# Reshaping an antibody interface on a HicA family toxin

An arginine on one of the target's strands stood out at this site: the starting antibody paired with its backbone and met its side chain with acidic residues from both chains. The target was a bacterial addiction module toxin of the HicA family, and the binder was an antibody Fv. All structures and binding outcomes here were predicted computationally, not measured.

Target sequence: MSSVSGRDLARVLEKHGWQLKRIHGSHHIYGKEGSIVRLSVPVHANRPLKRGLMLHLLKQAGLLEKDL

Starting design: VH: QVQLVQSGAEVKKPGSSVKVSCKASGGTINDDVINWVRQAPGQGLEWMGGIDVGADTTNYAQKFQGRVTITADKSTSTAYMELSSLRSEDTAVYYCARDIDLGYIELDAMDVWGQGTTVTVSS VL: QSVLTQPPSASGTPGQRVTISCSGSSSKFGKLPINWYQQLPGTAPKLLIYDNNKRHSGVPDRFSGSKSGTSASLAISGLQSEDEADYYCAADEFSNDVWVFGGGIKLTVL

Binder residues are marked HC (heavy chain) or LC (light chain), and unmarked residues are the target's. Numbering is sequential along each chain. Each mutant was made from the best design so far, called the parent.

## HC D32N + HC G54R + HC E106Y + LC P33A

HC E106 formed a salt bridge with R22 and packed against R38, pairing with its backbone. LC P33 rested on G34 and I36, HC G54 grazed H24, and HC D32 made no lasting contact. Predicted affinity worsened, and the parent stayed. HC Y106 kept R38 but lost R22, HC R54 reached H27 and S40, and LC D97 lost its bridge to R38. No single change could be blamed.

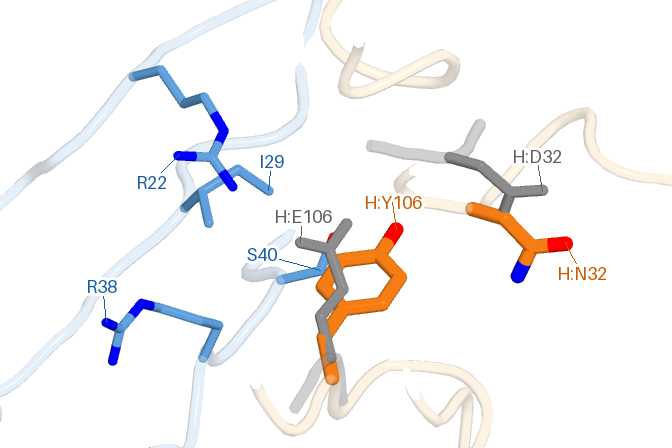
HC E106Y + HC D32N with R22, R38 and S40, showing old side chains in gray, new ones in orange and target residues in blue. Each close-up shows one of several predicted models, with close polar atoms joined by dashes; some don't hold up in repeat predictions, and the text doesn't count them.

## HC Y104K + HC I105Y + HC E106L + LC D97A

HC Y104 lay against H27, S40, P42 and L53, and HC I105 against Q60. HC E106 bridged to R22, and LC D97 to K21 and R38. Relative to the parent, the changes greatly weakened the predicted association and were dropped. No reliable pose emerged, perhaps because removing acids and adding lysine suited this basic surface poorly.

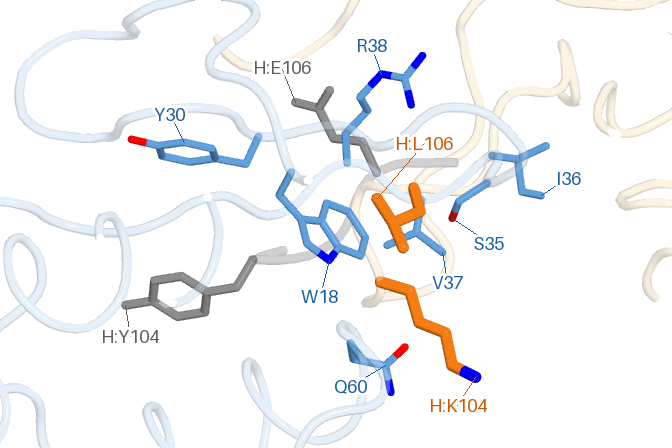
HC Y104K + HC E106L overlaid on the parent's pose, with I36, V37, R38 and Q60.

## HC I34V + HC T57I + HC E106F + LC D97E

HC I34 had no stable contact and HC T57 brushed R22, while HC E106 bridged to R22 and LC D97 to K21 and R38. The computed effect on binding was detrimental, so the parent remained. The mutant's placement was too uncertain to explain why.

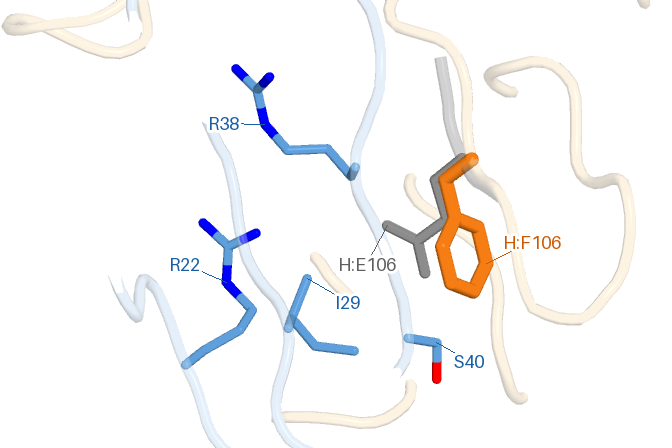
HC E106F with R22, I29, R38 and S40.

## HC G54R + HC A55T + HC Y104R + HC E106D

HC G54 and HC A55 lay beside H24, HC Y104 covered the patch around P42 and L53, and HC E106 engaged R22 and R38. This mutant was predicted to be a much worse binder than the parent and was discarded. Its contacts were unresolved, though putting a charge on that largely nonpolar patch may have contributed.

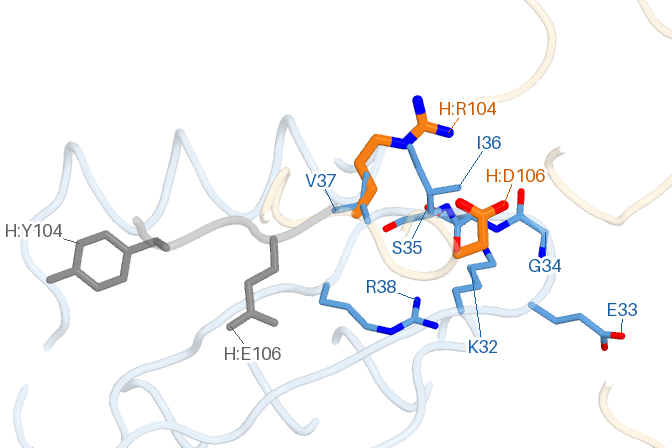
HC Y104R + HC E106D overlaid on the parent's pose, with target residues K32 through R38.

## HC G54S + HC G103S

These glycines lightly touched H24 and S40, respectively. With serines there, the modelled hold was far looser, and the parent was kept. There was no dependable pose to inspect, but either loop may have needed glycine's small size or backbone freedom.

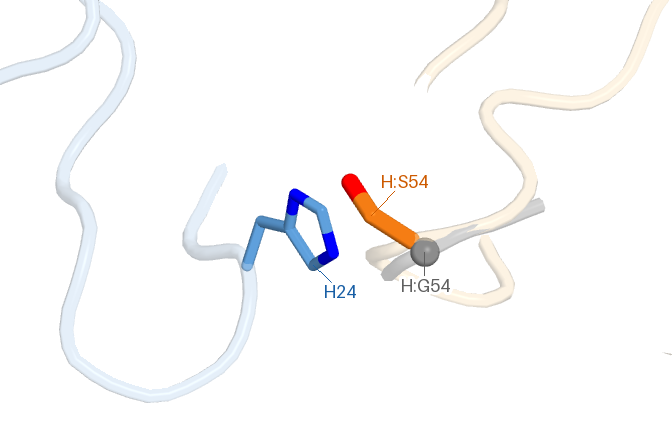
HC G54S overlaid on the parent's pose, with H24.

## LC Y50L + LC F94D

LC Y50, in the framework, leaned on I36, while LC F94 in CDR-L3 spread across Q19, K21, G31, K32, E33 and R38. Judged against the parent, the effect was a large reduction in predicted binding, and neither change was retained. The complex was poorly defined. An aspartate would plausibly struggle to replace the ring's broad packing.

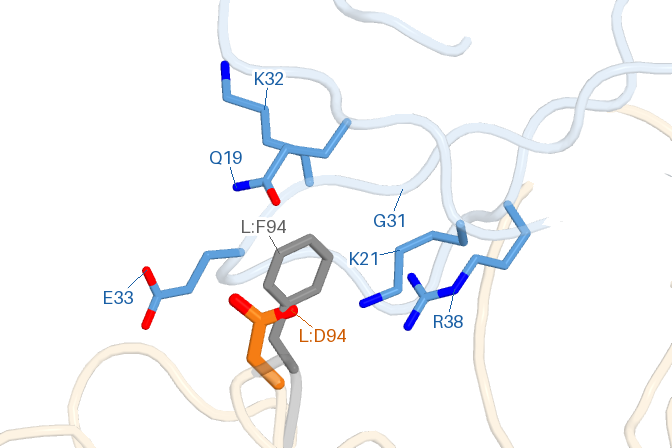
LC F94D overlaid on the parent's pose, with Q19, K21, E33 and R38.

## HC E106F + LC P33A

HC E106 in CDR-H3 engaged R22 and R38, and LC P33 in CDR-L1 contacted G34 and I36. Predicted affinity improved, and this mutant became the parent.

HC F106 gave up the R22 bridge but preserved the packing and backbone hydrogen bond with R38. LC A33 only skimmed its neighbors on the target, HC D52 gained packing and a hydrogen bond with H24, and LC D97 lost its R38 bridge. The acid at HC 106 was evidently dispensable, although the gain could have come from either change.

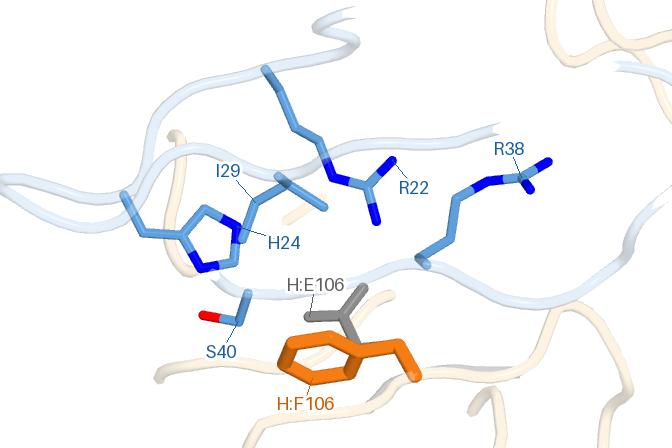
HC E106F with R22, H24, R38 and S40.

## HC T57I + HC Y104F

HC T57 now had no persistent contact, and HC Y104 still covered H27, S40, P42 and L53. Relative to the parent, the pair weakened the modelled association and was set aside. HC F104 reproduced the tyrosine's contacts and HC I57 grazed R22. HC F106 stopped packing against R38, a possible source of the loss.

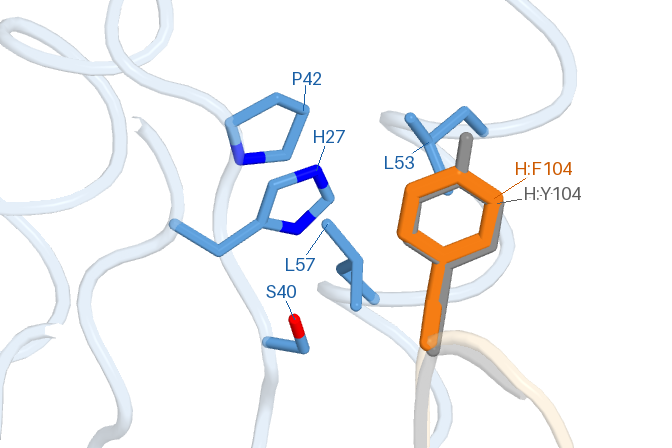
HC Y104F with H27, S40, P42 and L53.

## HC F106R + LC D92I

Both old residues met R38, HC F106 through packing and its backbone, LC D92 through a salt bridge. The predicted effect on binding was favorable, and both changes were carried forward.

HC R106 kept the backbone bond but brought a positive charge close to R22, and LC I92 scarcely reached R38. LC D97 recovered its R38 bridge, which may have compensated, but the contacts did not readily explain the gain.

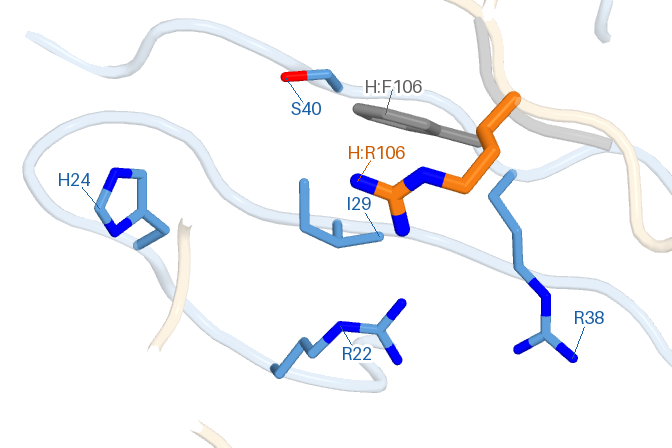
HC F106R with R22, H24, R38 and S40.

## HC T57I + HC T58A + HC Y104F + LC A33G

HC T57 brushed R22, HC T58 had no steady partner, and LC A33 skimmed G34 and I36. HC Y104 lay on H27, P42 and L53 and paired with the S40 backbone. The mutant was predicted to be a better binder than the parent and replaced it.

HC F104 kept those contacts and added packing against S40, while HC I57 and LC G33 touched the target only lightly. Since HC T57I + HC Y104F had been unfavorable earlier, the difference presumably lay in the accompanying changes or the newer parent.

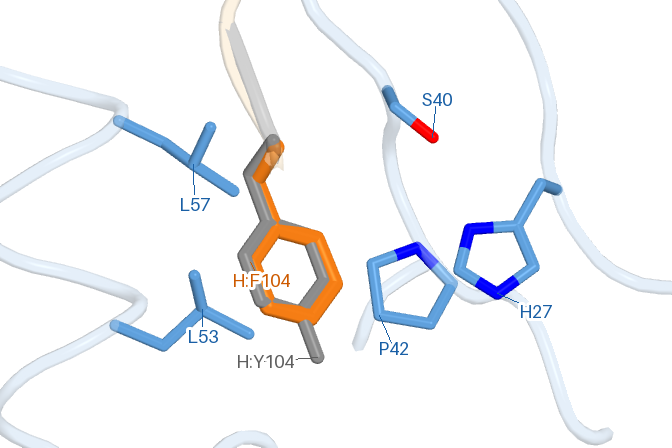
HC Y104F with H27, S40, P42, L53 and L57.

## HC I105L + HC R106Y

HC I105 sat against the helical residues H56 and Q60, and HC R106 paired with the R38 backbone. The computed hold became much looser, so the parent stood. HC Y106 added packing on R38, but HC L105 lost H56, HC F104 lost its S40 packing, and LC D97 lost a bridge it had formed to R22. The pair may have shifted how CDR-H3 was seated.

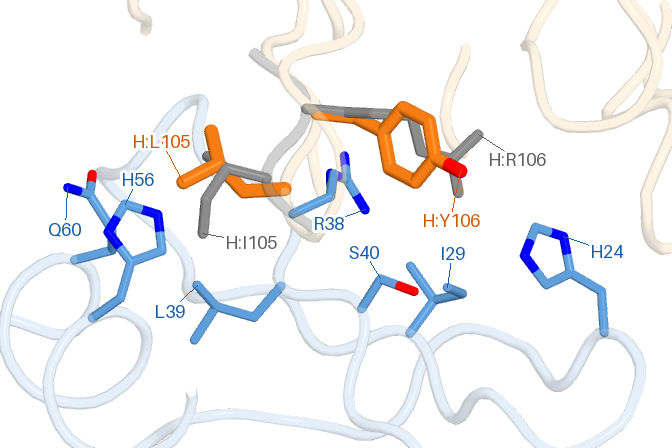
HC I105L + HC R106Y with R38, S40, H56 and Q60.

## LC K28R + LC G33W

In CDR-L1, LC K28 just reached E33 and LC G33 just reached I36. Against the parent, predicted binding was sharply reduced, and the mutant was dropped. LC R28 made no stable contact, whereas LC W33 packed along G34, S35 and I36. That added packing did not explain the loss, though tryptophan may have been too bulky where proline, alanine and glycine had fitted.

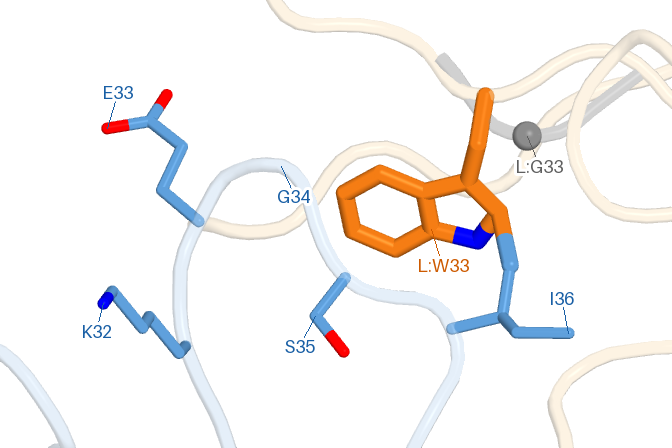
LC G33W with G34, S35 and I36.

## HC F104Y + HC R106K + HC D108E + LC G33D

HC F104, HC R106 and HC D108 paired with the backbones of S40, R38 and I36, respectively. HC D108 also bridged to R38, and LC G33 grazed I36. Predicted affinity worsened greatly, leaving the parent in place. No trustworthy pose resulted. Lengthening the HC 108 acid or placing a charge beside nonpolar I36 could have been responsible.

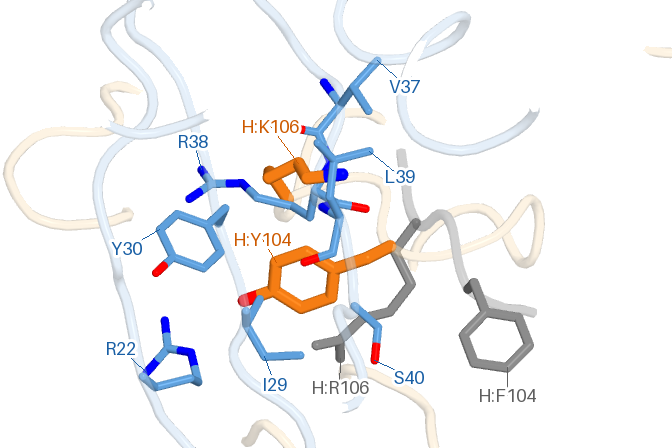
HC F104Y + HC R106K overlaid on the parent's pose, with R22, R38 and S40.

## HC A55L + HC L107Y

HC A55 in CDR-H2 rested on R22, and HC L107 on I36 and V37. Relative to the parent, these changes markedly weakened the expected association and were not kept. HC L55 reached H24 and I29, and HC Y107 added a hydrogen bond to Q60. However, HC D52 lost both its packing and its salt bridge with R22, which may have outweighed the additions.

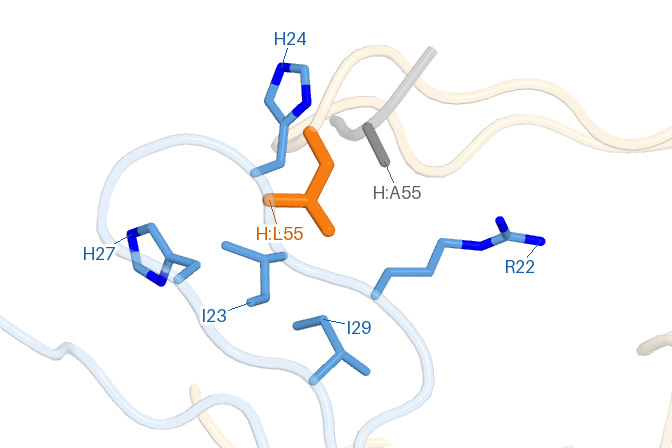
HC A55L with R22, H24 and I29.

## HC F104L + LC F94W

HC F104 covered H27, S40, P42 and L53, while LC F94 covered Q19, K21 and G31 through E33. The modelled effect on binding was detrimental, and the parent was retained. LC W94 preserved its predecessor's contacts and LC K31 gained a bridge to E33, but HC L104 no longer packed against H27 or P42. Losing that flat ring seemed the likelier cause, although it was not tested alone.

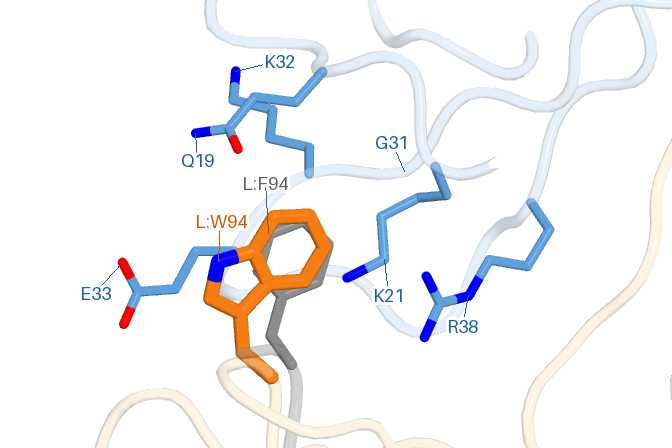
LC F94W with Q19, K21, G31, K32 and E33.

## LC D51T + LC F94P

LC D51 in CDR-L2 lay against I36, and LC F94 supplemented its packing with a backbone hydrogen bond to K21. This mutant was predicted to be a far worse binder than the parent and was discarded. Its pose was uncertain, but proline would remove the aromatic surface and might distort the loop.

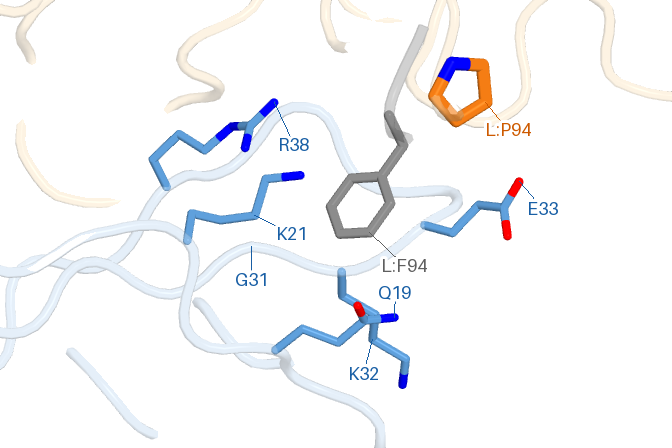
LC F94P overlaid on the parent's pose, with Q19, K21, E33 and R38.

## The resulting design and what the target wanted

The best design carried HC T57I + HC T58A + HC Y104F + HC E106R + LC P33G + LC D92I. It was predicted to bind far better than the start, with a confidently modelled interface.

Final design: VH: QVQLVQSGAEVKKPGSSVKVSCKASGGTINDDVINWVRQAPGQGLEWMGGIDVGADIANYAQKFQGRVTITADKSTSTAYMELSSLRSEDTAVYYCARDIDLGFIRLDAMDVWGQGTTVTVSS VL: QSVLTQPPSASGTPGQRVTISCSGSSSKFGKLGINWYQQLPGTAPKLLIYDNNKRHSGVPDRFSGSKSGTSASLAISGLQSEDEADYYCAAIEFSNDVWVFGGGIKLTVL

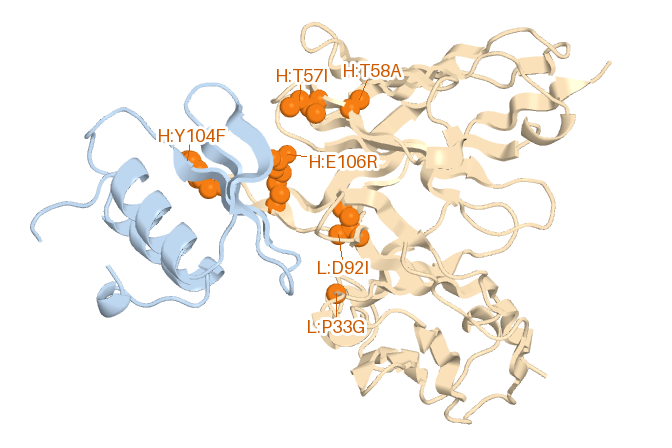
The whole final complex, with the target pale blue, the binder pale orange and side chains that differ from the start as orange spheres.

Because changes always came in groups, preferences at single positions remained inferences. The predictions favored a CDR-H3 running alongside the target's strand, with HC 104, HC 106 and HC 108 pairing with the backbones of S40, R38 and I36. They favored an aromatic ring at HC 104, isoleucine at HC 105 against the helix, and leucine at HC 107 over I36 and V37. At HC 106, the backbone bond persisted across very different side chains.

Around that strand, the favored designs met K21, R22 and R38 with aspartates at HC 52, HC 108 and LC 97. They kept phenylalanine at LC 94, LC Y50 and LC D51 against I36, and small residues at HC 54, HC 55, HC 103 and LC 33. The predictions argued against combinations that put a charge at HC 104, removed the ring at HC 104 or LC 94, or crowded those small positions, even when the larger side chains made new contacts.